Redesigning a nanobody against a stress-response A/B barrel protein

A proline in one of the target's helices offered its nonpolar ring to the binder, with a glutamate nearby on either side. The target was a stress-response A/B barrel domain-containing protein from leotiomyceta, possibly a single domain of it, and the binder was a nanobody. Nothing was measured in a laboratory: the structures and the effect of each change all came from computer prediction.

Target sequence: MSSGYVKRTTLFKIPEKNIDLVLKQYEVLRKTAVKDGKPYIVSNVARRITNTSSPLSEGFTISSQSVFRSKEDHDFYDKECPAHAELKKVTGSVRTGIMTVVTEGEWPEPKL

Starting nanobody: EVQLVESGGGLVQAGGSLRLSCVASGIDISNGALAWYRQPPGNERDWVATIVGTSTRYADSVKGRFTVSRDNAKNTLYLQMNSLEPEDTATYYCWDLLEKIWGQGTLVTVSS

Predicted complex (target, then binder):
């Protein structure tokens, strides 16, 4: 098992009319995501992207950042978590684009 | 006032079946996040199954024998228990992951 934390960033292209629907579903995810009956997601933050008028944002409108204690927990989230499956039904029905990247690092983040 | 009330427990012979009910009031559990737990005599409460929306997961000890389901019209969560074993003897509890409330429990006794 890796000793490093796993960090997952997902960006969505979601039309304005559906942004609040998706952010609400992220609230549900945070409250209901369990592995073997226990909460396992270290952190999730999902927010509107504010520089949508800039070409630098590439048309993305929502950013989600998640932290897991291990690759095993990330793989469970990615492939098996019921709360994530419910989120994907919502995002899959309204998104026009998605980018997911996964990195490793320490948690909490180093202070400046 | 949010309440969960379990029923359907009783005495059953090994190899038999029971269906437990958890009736919710004060909340709508349609597409909600709920779980079944059980507490064997003299032991801690163990996770049995989770349902979030239509996605389900089960503890290894009950996979293939137990099925969780929901009737949205009756605002009721079910646990179908087949091929019961003496080790399944426990008080069974319904848990709402969003409201963080327990039912009062229903006793299941499986005899040889």
């Amino acid at each position: 098992m890796s000793s490093g934390y796993v960090k997952r960033t997902t960006l969505f292209k979601i039309p304005e009319k559906n942004i609040d629907l998706v952010l609400k579903q992220y609230e549900v995810l945070r409250k209901t995501a369990v592995k073997d009956g226990k909460p396992y997601i270290v952190s999730n933050v999902a927010r509107r992207i504010t520089n949508t008028s800039s070409p630098l944002s590439e048309g993305f409108t929502i950013s989600s950042q998640s932290v897991f204690r291990s690759k095993e927990d990330h793989d469970f989230y990615d492939k098996e978590c019921p709360a994530h499956a419910e989120l994907k039904k919502v995002t899959g029905s309204v998104r026009t684009g998605i980018m997911t990247v996964v990195t490793e690092g320490e948690w909490p983040e180093p202070k400046l | 006032e949010v309440q969960l009330v379990e029923s359907g427990g009783g005495l059953v012979q090994a190899g038999g079946s029971l269906r437990l009910s958890c009736v919710a009031s004060g909340i709508d559990i349609s597409n909600g996040a709920l779980a079944w737990y059980r507490q064997p005599p003299g032991n801690e409460r163990d996770w049995v199954a989770t349902i979030v929306g239509t996605s389900t997961r089960y503890a290894d000890s009950v996979k293939g024998r137990f099925t969780v389901s929901r009737d949205n019209a009756k605002n009721t969560l079910y646990l179908q228990m087949n091929s019961l074993e003496p080790e399944d003897t426990a008080t069974y509890y319904c848990w709402d992951l969003l409201e963080k409330i327990w039912g009062q429990g229903t006793l299941v006794t499986v005899s040889s």

Residues are numbered sequentially along each chain, without an antibody numbering scheme. The binder's CDR2 loop covered that proline, P82, and its helical neighbours F76, E80, A83, E86 and K89. Binder residues A33 in CDR1 and L97 and L98 in CDR3 met the target around K31, T32 and V34, while framework residues Y37 and W47 met the target loop at D36 and G37. The starting design served as the first running best.

The first variant, R57F/L98S, made the modelled interaction much weaker. Binder R57 had formed a salt bridge with target E80 and rested on F76 and P82, while binder L98 had lain against K31 and T32. The variant had no dependable predicted placement, and the loss could not be assigned to either replacement.

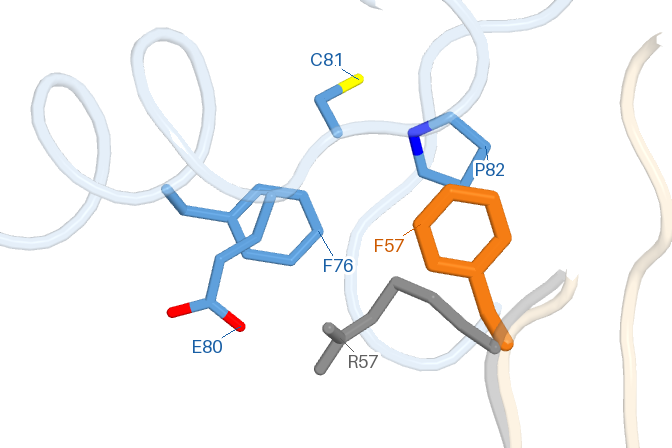
R57F laid onto the earlier pose near target F76, E80 and P82, with the old side chain gray, the new one orange and target residues blue. Throughout, dashed lines are the polar contacts of just the one model drawn; the text counts only contacts that most of the models share.

With L98I, the modelled interaction grew stronger, and this variant became the running best. Isoleucine touched target K31 and T32 just as leucine had. Its branch nearer the backbone may have suited that surface, although the contacts did not reveal why.

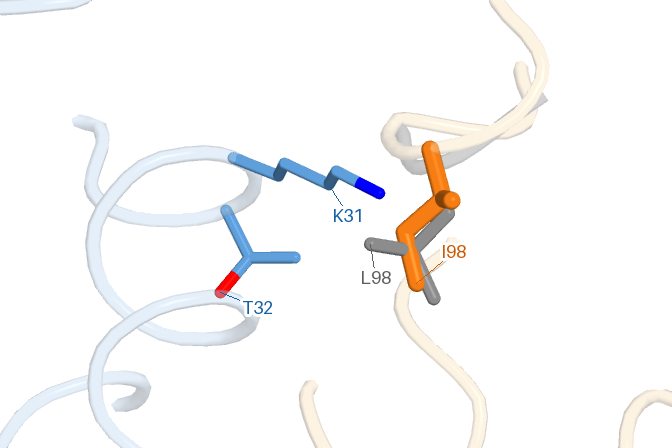
L98I beside target K31 and T32.

V52T weakened the modelled interaction. The binder's valine had nestled against target P82, A83 and E86, whereas threonine kept only P82. Binder T54 and S55 lost their hydrogen bonds to E86, and T54 its bond to K89, though binder K100 gained one to the K31 backbone. Exchanging a methyl for a hydroxyl probably spoiled a nonpolar fit that positioned the loop.

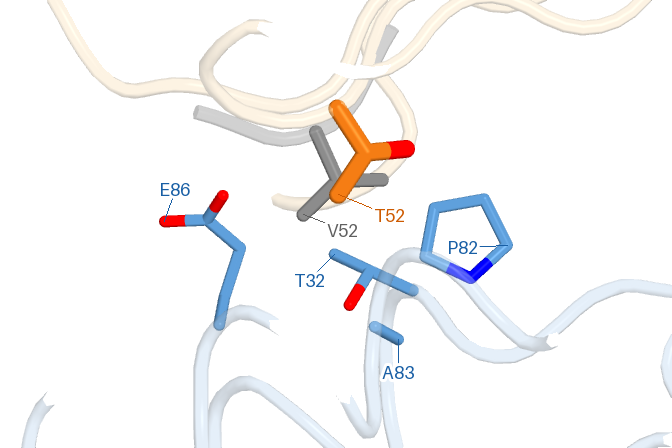
V52T among target T32, P82, A83 and E86.

S55Y/K100Y left the modelled interaction far weaker, with no reliable docked structure. Binder S55 had touched target P82 and hydrogen-bonded to E86, while binder K100 had only grazed K31. A tyrosine ring may have been too bulky at 55, but the two replacements were not separated.

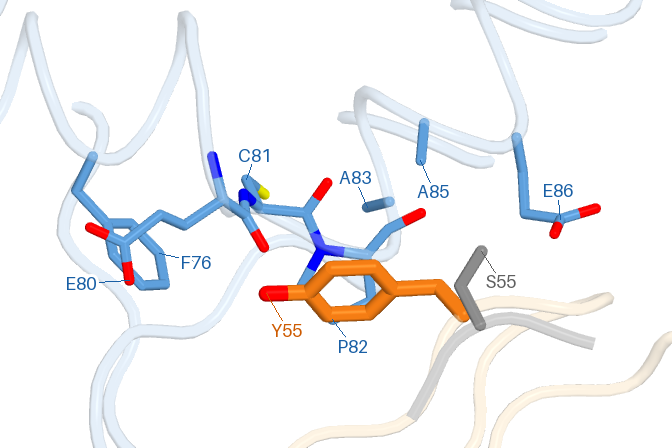
S55Y laid onto the earlier pose near target P82, A85 and E86.

The modelled interaction also became weaker with S55A. Alanine still touched target P82 but lacked the hydroxyl to bond with E86. Small size was evidently not enough, and the serine's hydrogen bond seemed to contribute.

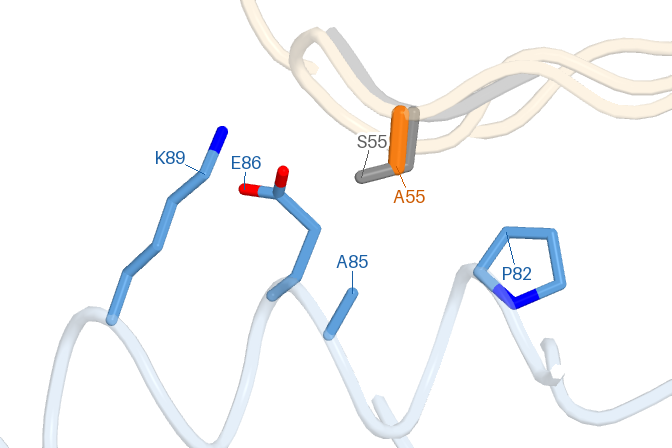
S55A near target P82, A85, E86 and K89.

L97A sharply weakened the modelled interaction, and the binder could no longer be placed with confidence. Leucine had reached target T32 and V34. Alanine was presumably too short to cover their nonpolar surfaces.

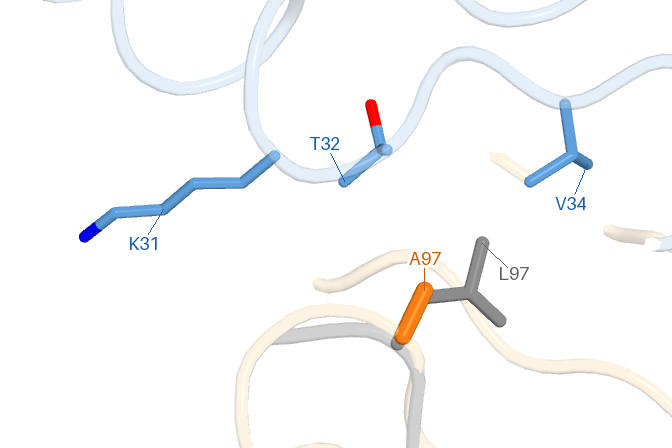
L97A near target K31, T32 and V34.

For V52I, the modelled interaction was essentially unchanged, so the running best kept its valine. Isoleucine preserved the contacts with target P82, A83 and E86. The hydrogen bonds from binder T54 and S55 to E86 disappeared, while binder K100 gained one to the K31 backbone. The position appeared to tolerate an extra carbon in a hydrophobic side chain.

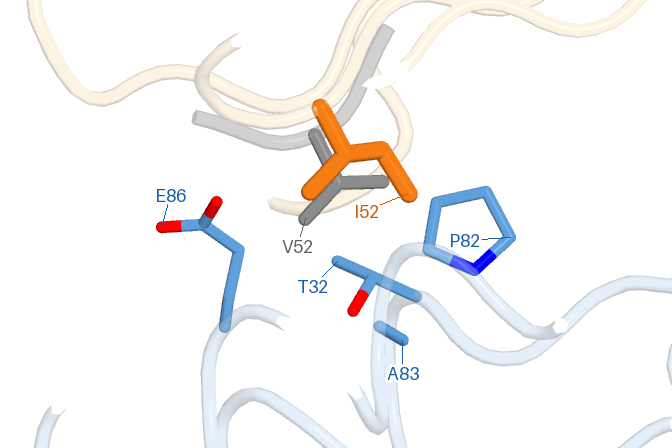
V52I among target T32, P82, A83 and E86.

G53N/E99K strengthened the modelled interaction and was carried forward with L98I. Binder G53 had scarcely reached target E86, but asparagine lay against it and formed a hydrogen bond, and binder S55 also settled against E86. Position 99 made no lasting target contact with either charge. An amide donating to the carboxylate was a plausible cause, though neither replacement was tried alone.

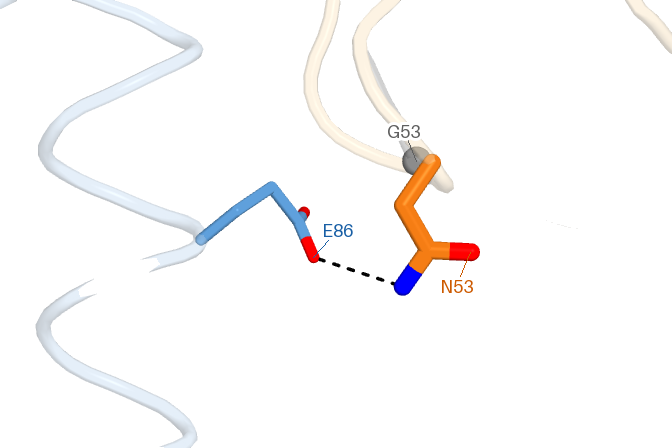
G53N beside target E86.

A much weaker modelled interaction followed L97F, which yielded no trustworthy placement. Phenylalanine is hydrophobic, like the leucine that had touched target T32 and V34, but its ring is broad and rigid. Together with L97A, this suggested that size and shape both mattered here.

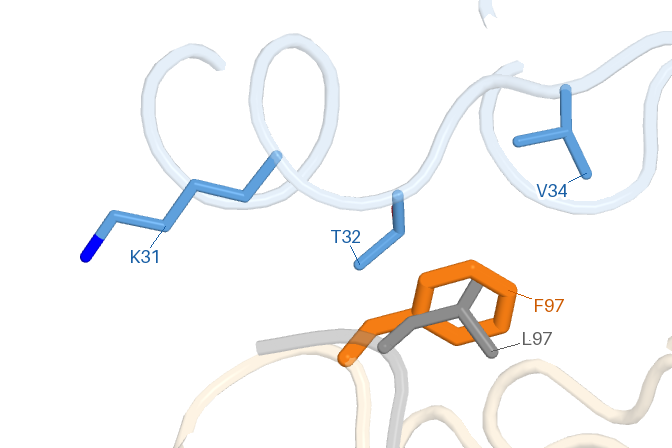
L97F near target K31, T32 and V34.

R57F, now on its own, made the modelled interaction far weaker and left the binder's placement uncertain. Arginine had lain along target F76, E80 and P82, with a salt bridge to E80. Despite the neighbouring rings, this partly charged patch seemed unsuited to a bulky, wholly nonpolar side chain.

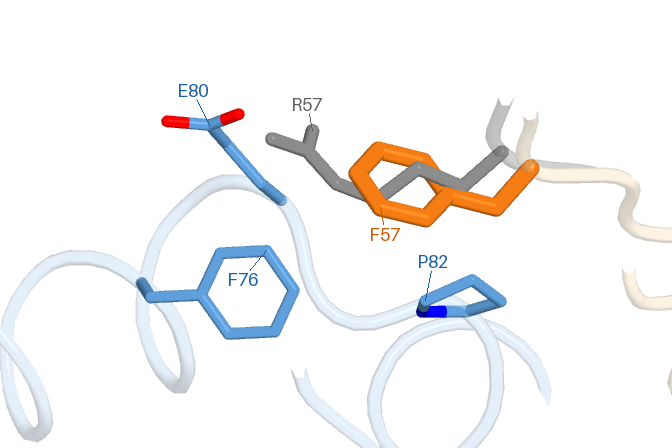
R57F near target F76, E80 and P82.

With R57P, the modelled interaction again weakened greatly, and no dependable complex emerged. Proline removed the polar side chain that had met target F76, E80 and P82. It also restricts the backbone and lacks an amide hydrogen, so it may have distorted the end of CDR2.

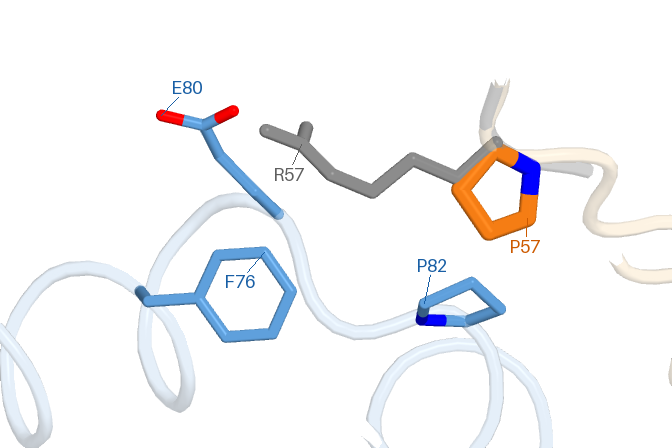
R57P laid onto the earlier pose near target F76, E80 and P82.

T50N/T54S gave a much weaker modelled interaction. Binder T50 had brushed target V34, and asparagine brushed both V34 and P82. Serine at binder position 54 kept the hydrogen bond to K89. These small differences did not explain so large a loss.

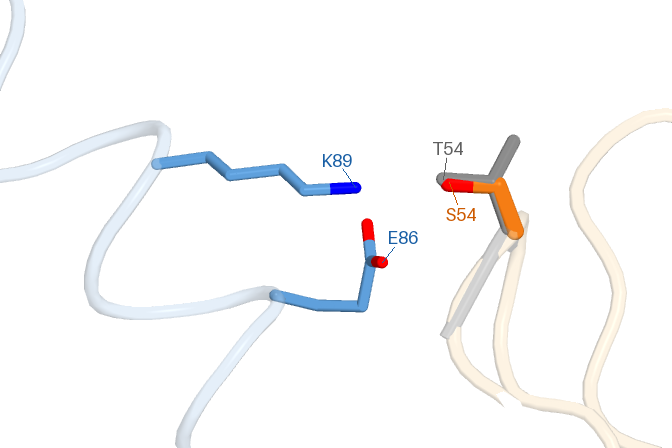
T54S near target E86 and K89.

V52T, repeated on the current running best, weakened the modelled interaction greatly. Valine now touched target T32 as well as P82, A83 and E86, and the threonine variant could not be placed reliably. Threonine had thus lost ground in both backgrounds, supporting the inference that this spot preferred a hydrocarbon side chain.

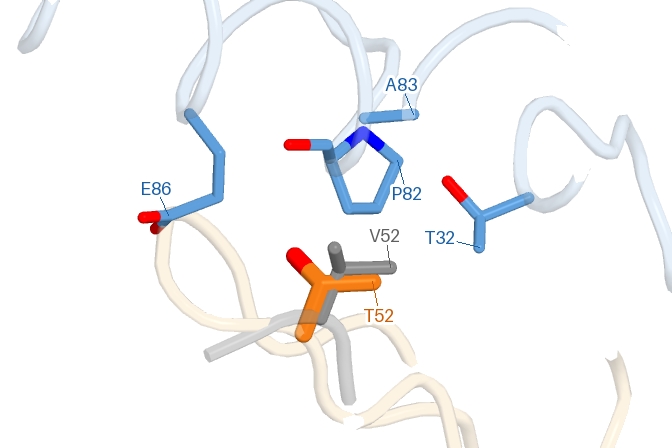
V52T laid onto the earlier pose among target T32, P82, A83 and E86.

The modelled interaction was far weaker for T54R/S55Y, which had no convincing docked structure. Binder T54 had hydrogen-bonded to target K89, and binder S55 had touched P82 and bonded to E86 through both backbone and side chain. Arginine could have repelled K89 and tyrosine could have crowded the helix, but their effects could not be told apart.

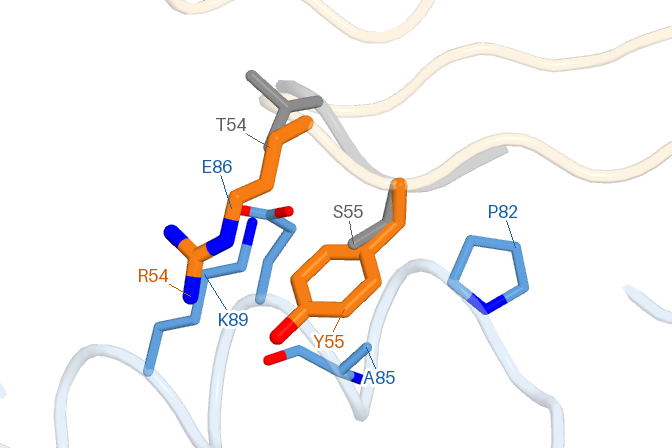
T54R/S55Y laid onto the earlier pose near target P82, A85, E86 and K89.

R57D made the modelled interaction much stronger and became the running best. Aspartate kept the contacts with target F76 and P82 but gave up the salt bridge, placing a like charge close to E80, which would ordinarily be unfavorable. Meanwhile, binder T50 came to rest on target V34. A short polar side chain may have let the surfaces seat better, although the contacts did not fully account for the gain. The salt bridge was evidently dispensable, so its loss alone was unlikely to explain R57F and R57P.

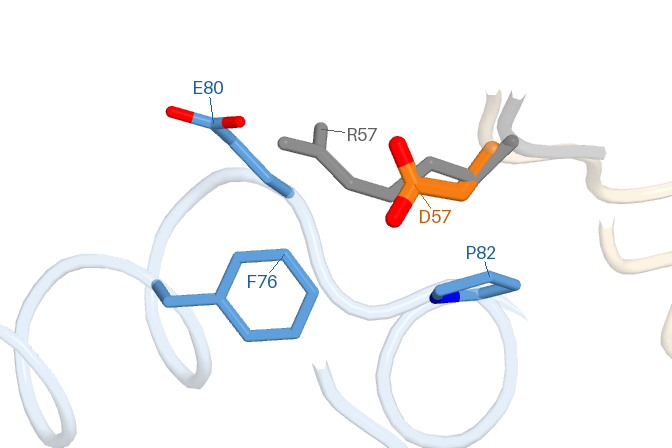
R57D near target F76, E80 and P82.

N53H/T54H produced a far weaker modelled interaction. Binder H53 still touched target E86 but lost the asparagine's hydrogen bond. Binder H54 only skimmed E86 and K89, where threonine had hydrogen-bonded to both. Binder D57 no longer sat close to E80, yet any relief of repulsion did not compensate. The pair of rings probably disrupted the loop's hydrogen bonding.

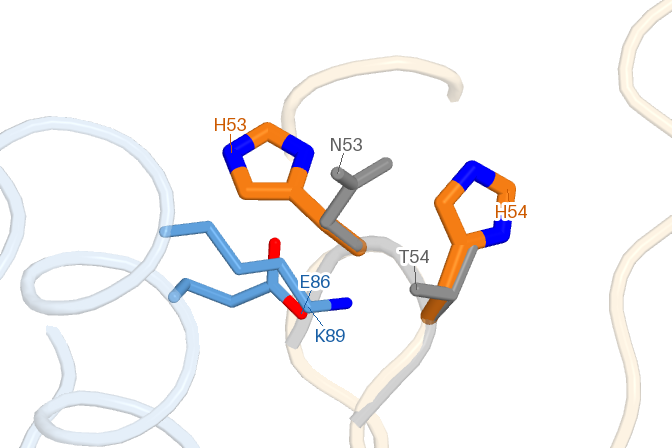
N53H/T54H near target E86 and K89.

The best design overall carried G53N/R57D/L98I/E99K. Its interface was confidently predicted, and its modelled interaction was much stronger than that of the starting nanobody.

Final nanobody: EVQLVESGGGLVQAGGSLRLSCVASGIDISNGALAWYRQPPGNERDWVATIVNTSTDYADSVKGRFTVSRDNAKNTLYLQMNSLEPEDTATYYCWDLIKKIWGQGTLVTVSS

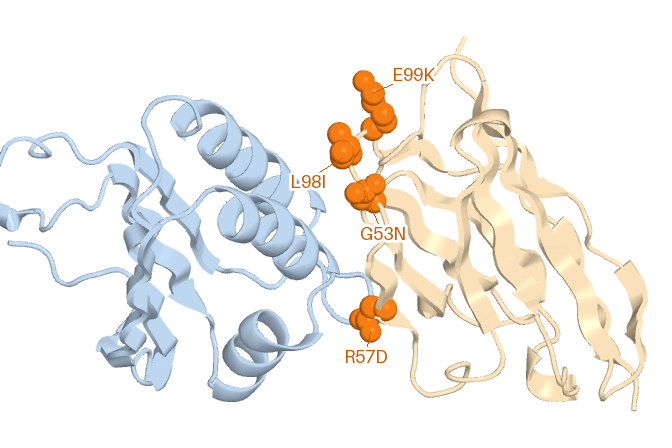
The whole final complex, with the target pale blue, the binder pale orange and the side chains that differ from the start as orange spheres.

For this target, the predictions favored medium-sized aliphatic side chains on the binder: valine or isoleucine at 52 against P82 and A83, leucine at 97 against T32 and V34, and isoleucine at 98 against T32. Facing target E86 and K89, they favored compact hydrogen-bonding residues at binder positions 53 to 55, namely asparagine, threonine and serine, with the asparagine gained only alongside E99K. At binder position 57, beside F76 and P82, they preferred aspartate despite the nearby E80. Binder A33, Y37 and W47 stayed in contact but were never varied. The predictions argued against threonine at 52, alanine at 55, alanine or phenylalanine at 97, and phenylalanine or proline at 57. Large side chains at 53 to 55 also fared poorly, though they were tried only in paired replacements.